User: The target is a plasmid maintenance system killer protein from the Terrabacteria group, possibly just one domain of it, and the binder is a nanobody.

Target: MAFERQAYKRLDILEAAPNKEALMQLPSNRFEALSGDRKGQYSIRINNKWRICFNWPDDSPTPFNIEIVDYH

Starting nanobody: QVQLVESGGGLVQAGDSLRLSCAASGRTSRIQAMAWFRQAPGKEREFVAAISLSSDSTYYADSVRGRFTISKDNAKNTVNLRMNSLKSEDTAIYYCAAGRAVTRSGVPPPSLMEYWGQGTQVTVSS

Folding the sequences together gives this model.
């Protein structure tokens, strides 16, 4: 199924990234710093409907709170 | 490879409590989330509860909020589901799932839980 493969590919990219700056350098991620209720979180794109959201403060070696969410 | 083994299912009466456990073994270092799903006969599999292993954040379906509690054992990749005030509607096969992200969907484009247990039956009689 196309969604599941797209999501796994994006999760692989997130897992392999050494820092959030690496995520920014790949245009297909459409990296965003989130605001409002998700201030302090970031997202990368799976497709037009779905994104992966996560926390990644500068002092953390890895992202956490990884969630797949509907884009709105 | 990750293996998930559920335990704790059984036959109980309405109003009773049960505790389900799920132990993860194998290459578990990449698991970020564990969850419970359930499927009743003739119905689609549905999300029950999830916990982030990195943050301890918890998520619940509306149908179980306030009655079920998901928790993890810090020393082990084990999660528990404490089910209180059980109803006949809770009768289902309960599946443990694990993956790299939390999801609440159990239907297409649904769950991205990469590993699944074989399930444990919970039956609630009136």
């Amino acid at each position: 199924m196309a969604f599941e493969r797209q999501a796994y590919k994006r999760l692989d990219i997130l897992e392999a990234a050494p820092n959030k700056e690496a995520l920014m350098q790949l245009p297909s991620n459409r990296f965003e710093a989130l605001s409002g209720d998700r201030k302090g979180q970031y997202s990368i794109r799976i497709n037009n409907k779905w994104r992966i959201c996560f926390n990644w403060p500068d002092d953390s070696p890895t992202p956490f709170n990884i969630e797949i969410v509907d884009y709105h | 490879q990750v293996q998930l083994v559920e335990s704790g299912g059984g036959l109980v009466q309405a109003g009773d409590s049960l505790r389900l456990s799920c132990a993860a073994s194998g290459r578990t270092s990449r698991i970020q989330a564990m969850a419970w799903f359930r499927q009743a006969p003739g119905k689609e599999r549905e999300f029950v509860a999830a916990i982030s292993l990195s943050s301890d954040s918890t998520y619940y379906a509306d149908s179980v909020r306030g009655r079920f509690t998901i928790s993890k054992d810090n020393a082990k990749n084990t999660v528990n589901l404490r089910m209180n005030s059980l109803k006949s509607e809770d009768t289902a096969i309960y599946y443990c799932a694990a993956g790299r992200a939390v999801t609440r969907s159990g239907v297409p484009p649904p769950s991205l839980m990469e590993y699944w247990g074989q399930g444990t039956q919970v039956t609630v009689s009136s």

Where do they meet?

Model: Along a helical face of the target, carrying F3, Y8, L11, D12 and E15, and an adjacent loop and strand running from N65 to V69. The nanobody's CDR3 spans both: R100 forms salt bridges with the helix, while V102 pairs its backbone with the strand. CDR1 and CDR2 reach the loop. Numbering is sequential along each chain, with no antibody scheme. All structures and binding effects here are computed predictions, not experimental measurements.

User: Each round is compared with the reference, the best design so far. What does S52Y+V102M do to the starting nanobody?

Model: Computed binding is essentially unchanged, so neither substitution is kept. In CDR2, position 52 trades a glancing contact with the target's N65 for one with E67. M102 retains the backbone hydrogen bonds to I66 and I68, which need no particular side chain.

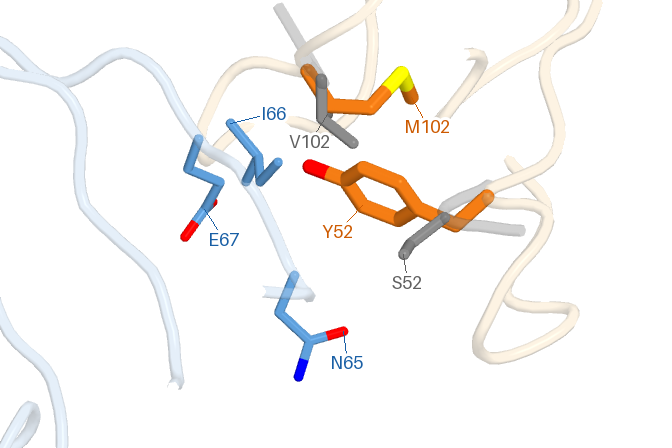
S52Y+V102M near the target's N65, I66 and E67, with old side chains gray, new ones orange and target residues blue. Each close-up shows one of several predicted models, with close polar atoms joined by dashes; some don't hold up in repeat predictions, and the text doesn't count them.

User: What about S54L+E114D?

Model: The predicted effect is negative, and no reliable pose emerges. S54 in CDR2 skims the target's F64 and N65, and E114 in CDR3 rests against Y8. Leucine may crowd the loop, or the shorter aspartate may fall short of Y8.

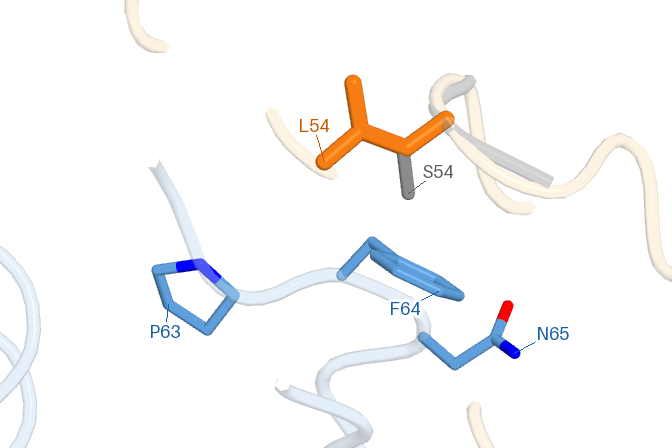
S54L, overlaid on the earlier pose, beside the target's P63, F64 and N65.

User: And V102F alone?

Model: It is predicted to bind more tightly and becomes the reference. The backbone bonds to the target's I66 and I68 persist, and the ring now lies against E67, probably covering surface that valine leaves exposed.

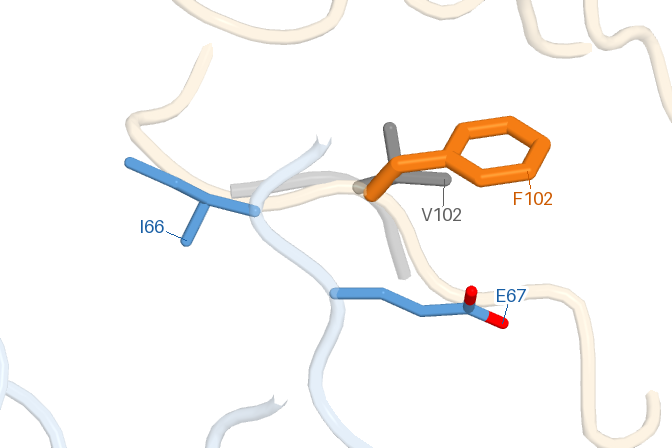
V102F with the target's I66 and E67.

User: How does R100T+E114R fare?

Model: Computed binding goes down sharply, with no dependable pose. In the reference, R100 leans on the target's L11 and forms salt bridges with D12 and E15, which threonine cannot do. That is a plausible cause, but the charge reversal beside Y8 may contribute.

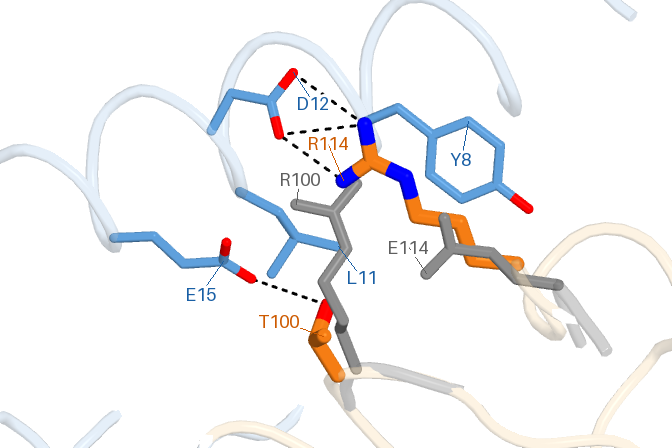
R100T+E114R with the target's Y8, L11, D12 and E15.

User: What happens with a larger ring, F102W?

Model: The nanobody is predicted to bind more weakly. Tryptophan makes the same contacts as phenylalanine, but the nanobody's L112 loses a backbone hydrogen bond to the target's Y8. The extra bulk may shift how CDR3 sits.

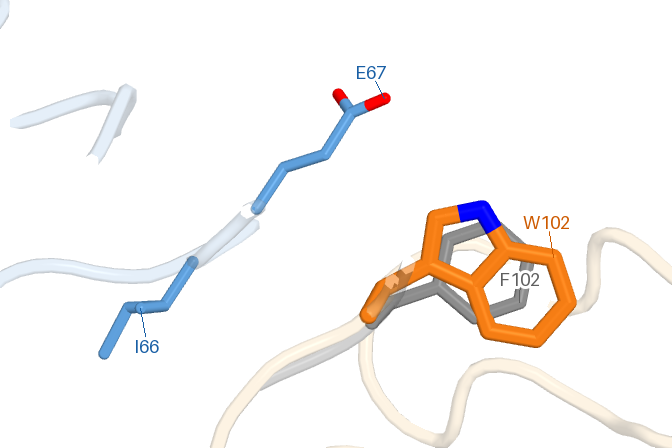
F102W with the target's I66 and E67.

User: What does Q32N+S52N do?

Model: It is predicted to be strongly advantageous, and both substitutions enter the reference. In CDR1, Q32 simply rests on the target's I66, whereas N32 hydrogen-bonds to that residue's backbone and sits against N65. S52 has no lasting contact, but N52 hydrogen-bonds to N65 and E67. The nanobody's A101 also gains contact with E67. Short amides, able to donate and accept hydrogen bonds, seem to suit this polar patch, though neither alone can be credited.

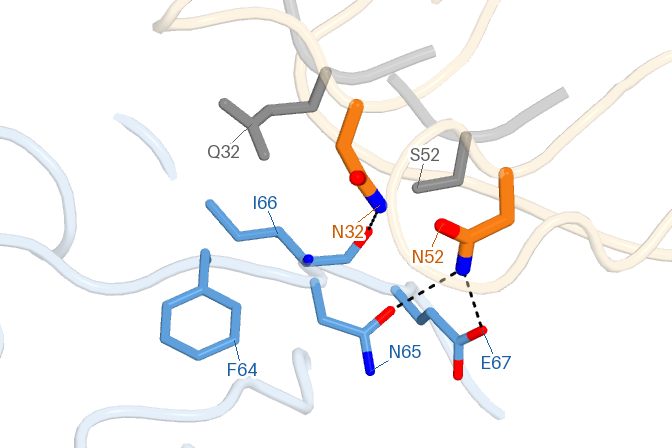
Q32N+S52N with the target's F64, N65, I66 and E67.

User: And A101H+E114Y?

Model: The predicted effect is strongly negative, and the pose becomes uncertain. A101 nestles against the target's I66, E67 and I68, where histidine may not fit. The simultaneous change beside Y8 prevents a firm attribution.

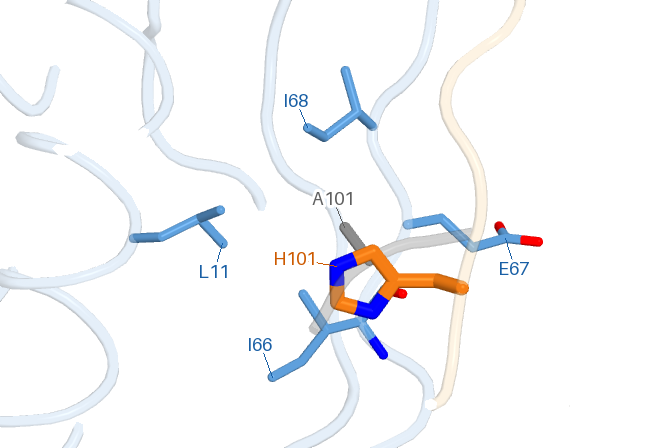
A101H with the target's L11, I66, E67 and I68.

User: What about N52S+P108I?

Model: Computed binding drops steeply. Serine gives up the hydrogen bonds to the target's N65 and E67, and the nanobody's N32 slips from N65 toward I66. A new bond from T103 to the target's I68 backbone evidently does not compensate. Position 108 in CDR3 has no stable contact either way, although losing proline could loosen the loop.

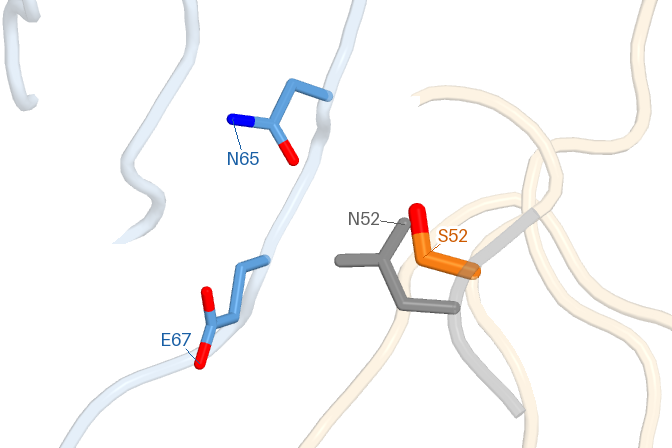
N52S with the target's N65 and E67.

User: How about P108E+S111V, both in CDR3?

Model: The pair is predicted to be tolerated, with no clear gain, so the reference stands. E108 adds a salt bridge to the target's K49 and touches W50, while V111 loses serine's hydrogen bonds to E4 and Y8. Gains and losses may cancel.

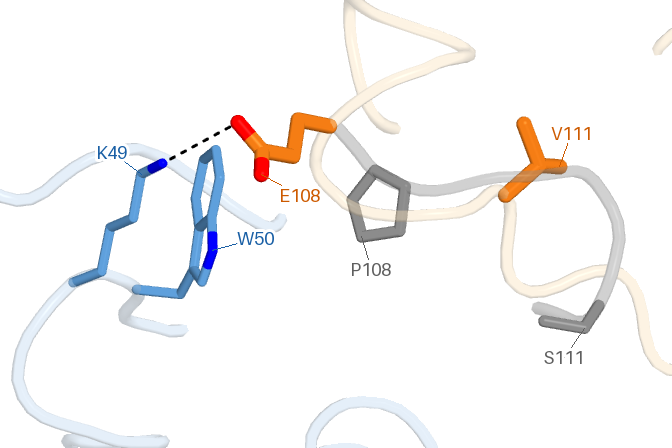
P108E+S111V near the target's K49 and W50, with the old binder overlaid on the new pose.

User: What is the effect of R30L+R100Y?

Model: It is predicted to be severely damaging, leaving no trustworthy pose. R30 in CDR1 pairs with the target's E15, and R100 with both D12 and E15. Neutral replacements remove all these salt bridges, probably leaving the acidic patch without a partner.

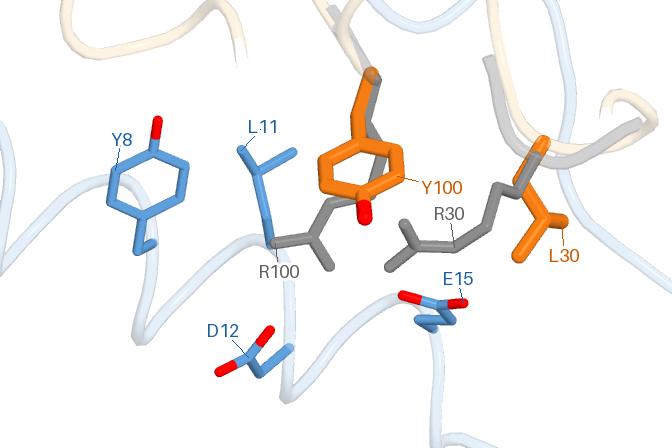
R30L+R100Y, overlaid on the earlier pose, with the target's Y8, L11, D12 and E15.

User: And N32V+V107I?

Model: This variant is predicted to bind much more weakly, and its placement is unclear. Valine's side chain cannot reproduce N32's hydrogen bond to the target's I66 backbone. V107 in CDR3 touches W50, so added bulk there could matter too.

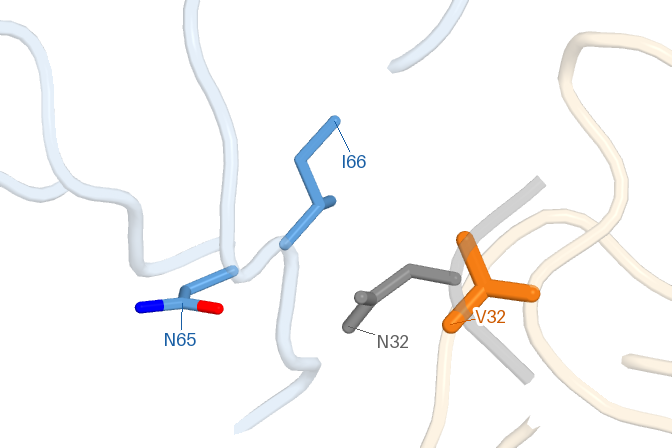
N32V with the target's N65 and I66.

User: What does E114R do by itself?

Model: Computed binding goes down. Arginine still lies against the target's Y8, and the nanobody's R30 even gains contact with E15, so the contacts do not explain the decline.

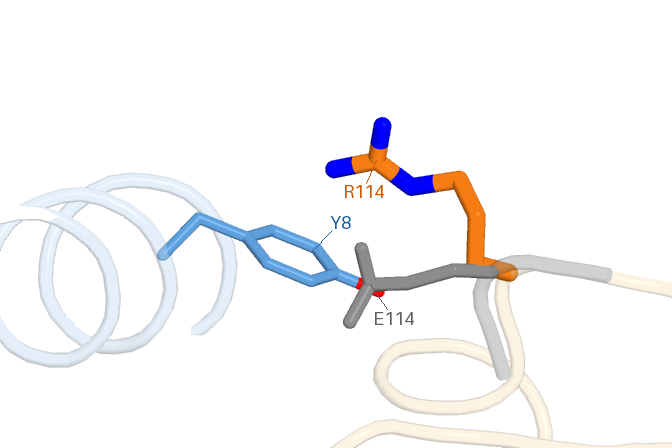
E114R with the target's Y8.

User: What about F102V+P108I?

Model: The predicted effect is negative and large. V102 keeps the backbone bonds and still touches the target's E67, while I108, like proline, makes no lasting contact. Elsewhere, the nanobody's N32 loses contact with N65, and N52 and A101 both lose E67. The ring may support those neighbors, but P108I appears in both this decline and an earlier one, so it remains a suspect.

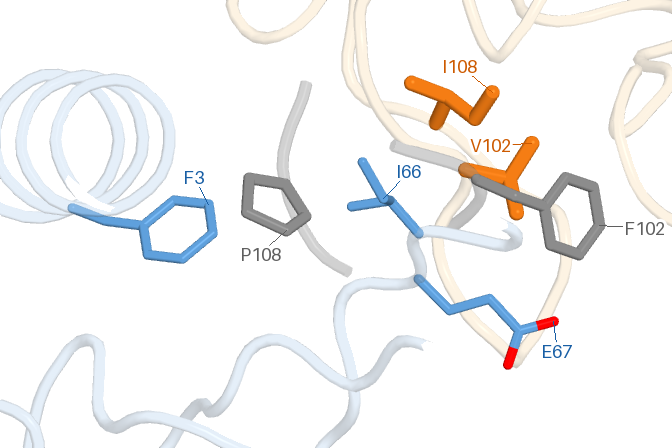
F102V+P108I with the target's F3, I66 and E67.

User: How does A101W fare?

Model: It is predicted to be highly damaging, with no credible pose. This single substitution isolates position 101: alanine's methyl fits against the target's I66, E67 and I68, and there is probably no room for an indole.

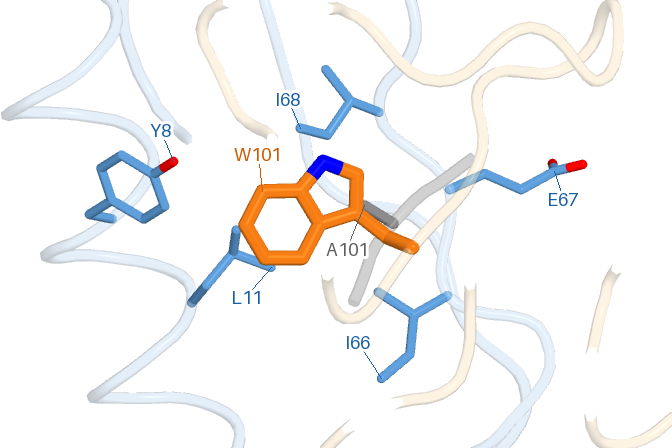
A101W with the target's Y8, L11, I66, E67 and I68.

User: And S54R?

Model: Computed binding falls a long way. In the reference, S54 touches the target's N65 and hydrogen-bonds to its backbone. Arginine lies against F64 instead, and the nanobody's N32 and N52 lose their hydrogen bonds to I66 and N65, respectively. A long side chain here seems to disrupt the surrounding network.

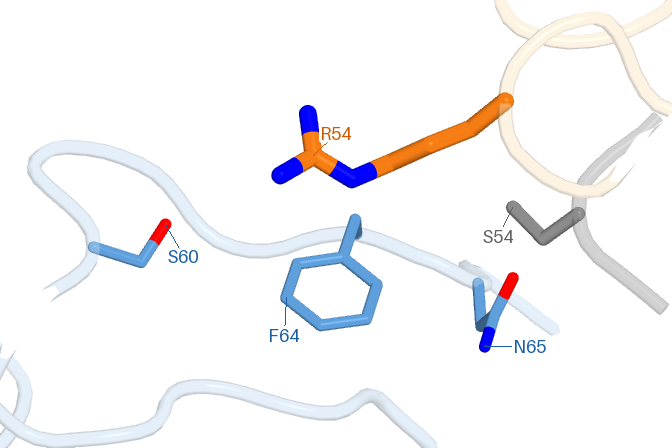
S54R with the target's S60, F64 and N65.

User: What happens with A101M+G106L?

Model: Much weaker binding is predicted, and no pose is convincing. Even flexible methionine may overfill alanine's space against the target's I66 to I68, consistent with histidine and tryptophan. G106 only grazes W50, but replacing glycine could also strain CDR3.

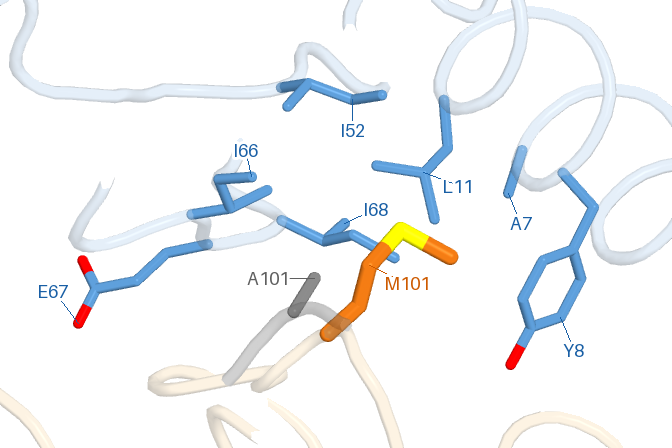
A101M with the target's A7, Y8, L11, I52, I66, E67 and I68.

User: What about R100M+P109H?

Model: The predicted effect is heavily negative, again without a well-defined pose. Methionine might mimic arginine's contact with the target's L11, but cannot form salt bridges to D12 and E15. P109 merely brushes E4, though it may help shape CDR3.

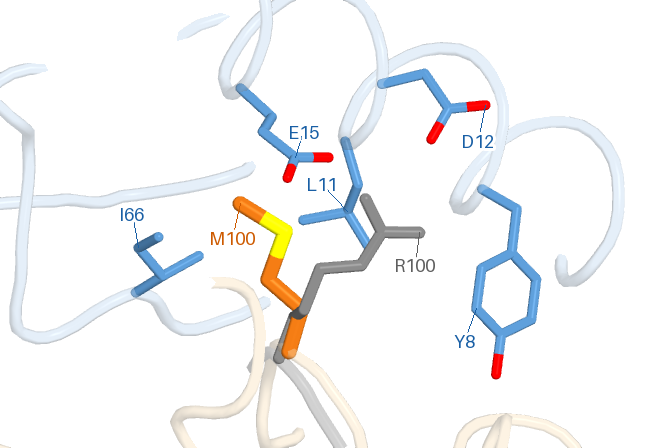
R100M with the target's Y8, L11, D12, E15 and I66.

User: And N32Q+F102I?

Model: Computed binding goes down greatly. Glutamine, one carbon longer, touches the target's I66 but misses its backbone hydrogen bond. I102 keeps the strand pairing but loses contact with E67, as do the nanobody's N52 and A101. Both substitutions may weaken the same cluster.

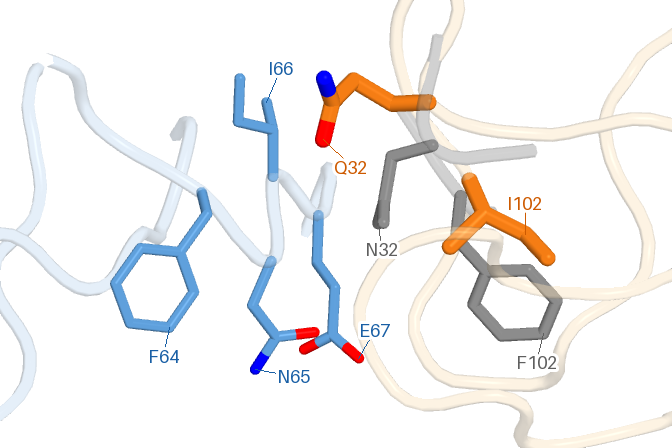
N32Q+F102I with the target's F64, N65, I66 and E67.

User: What does T103V+S111G do?

Model: It is predicted to be advantageous, and both CDR3 substitutions are kept. V103 touches the target's I68 more lightly than threonine does, and G111 gives up contact with E4 while retaining the backbone hydrogen bond to Y8. The contacts do not explain the gain; a more comfortable loop conformation is one possibility.

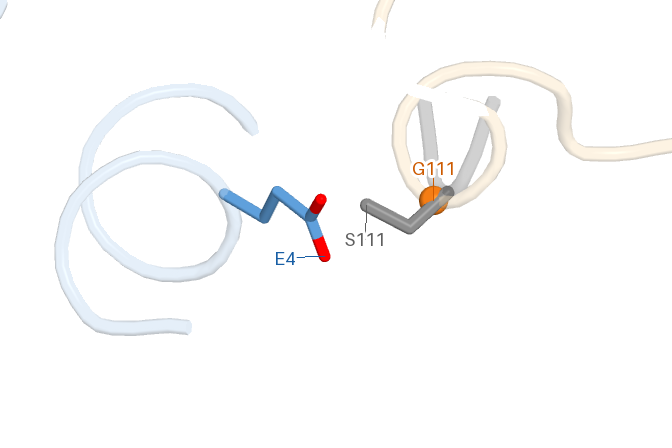
S111G with the target's E4.

User: Which design comes out best overall?

Model: The one carrying Q32N+S52N+V102F+T103V+S111G. It is predicted to bind far more tightly than the start, with a confidently modelled interface.

Final nanobody: QVQLVESGGGLVQAGDSLRLSCAASGRTSRINAMAWFRQAPGKEREFVAAINLSSDSTYYADSVRGRFTISKDNAKNTVNLRMNSLKSEDTAIYYCAAGRAFVRSGVPPPGLMEYWGQGTQVTVSS

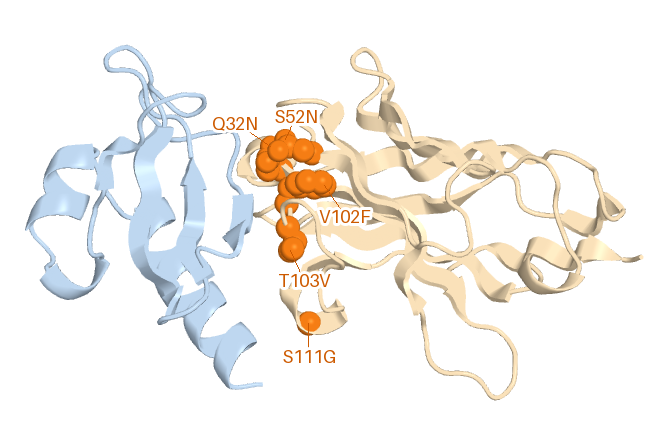
The final complex, with the target pale blue, the nanobody pale orange and side chains that differ from the start as orange spheres.

User: So what does this target want from a binder?

Model: The predictions favor a CDR3 that pairs its backbone with the target's I66 and I68, with a tiny alanine at 101 and phenylalanine, ahead of valine or tryptophan, at 102. The nanobody's R104 extends that pairing and forms a salt bridge with E67, despite lying near the target's positive R38.

Around the target's N65 to E67, they favor short hydrogen-bonding side chains: the nanobody's N32, N52 and S54. On the helix, they favor R30 and R100 facing the acidic patch of D12 and E15, although those arginines are only ever replaced alongside another residue. The nanobody's L112 provides hydrophobic contact with F3, Y8 and I68, glutamate does better than arginine at 114, and V103 and G111 are favored as a pair.

The changes to avoid, by these predictions, are bulk at 101 or 54, loss of the positive charge at 100, and replacement of the asparagines at 32 and 52.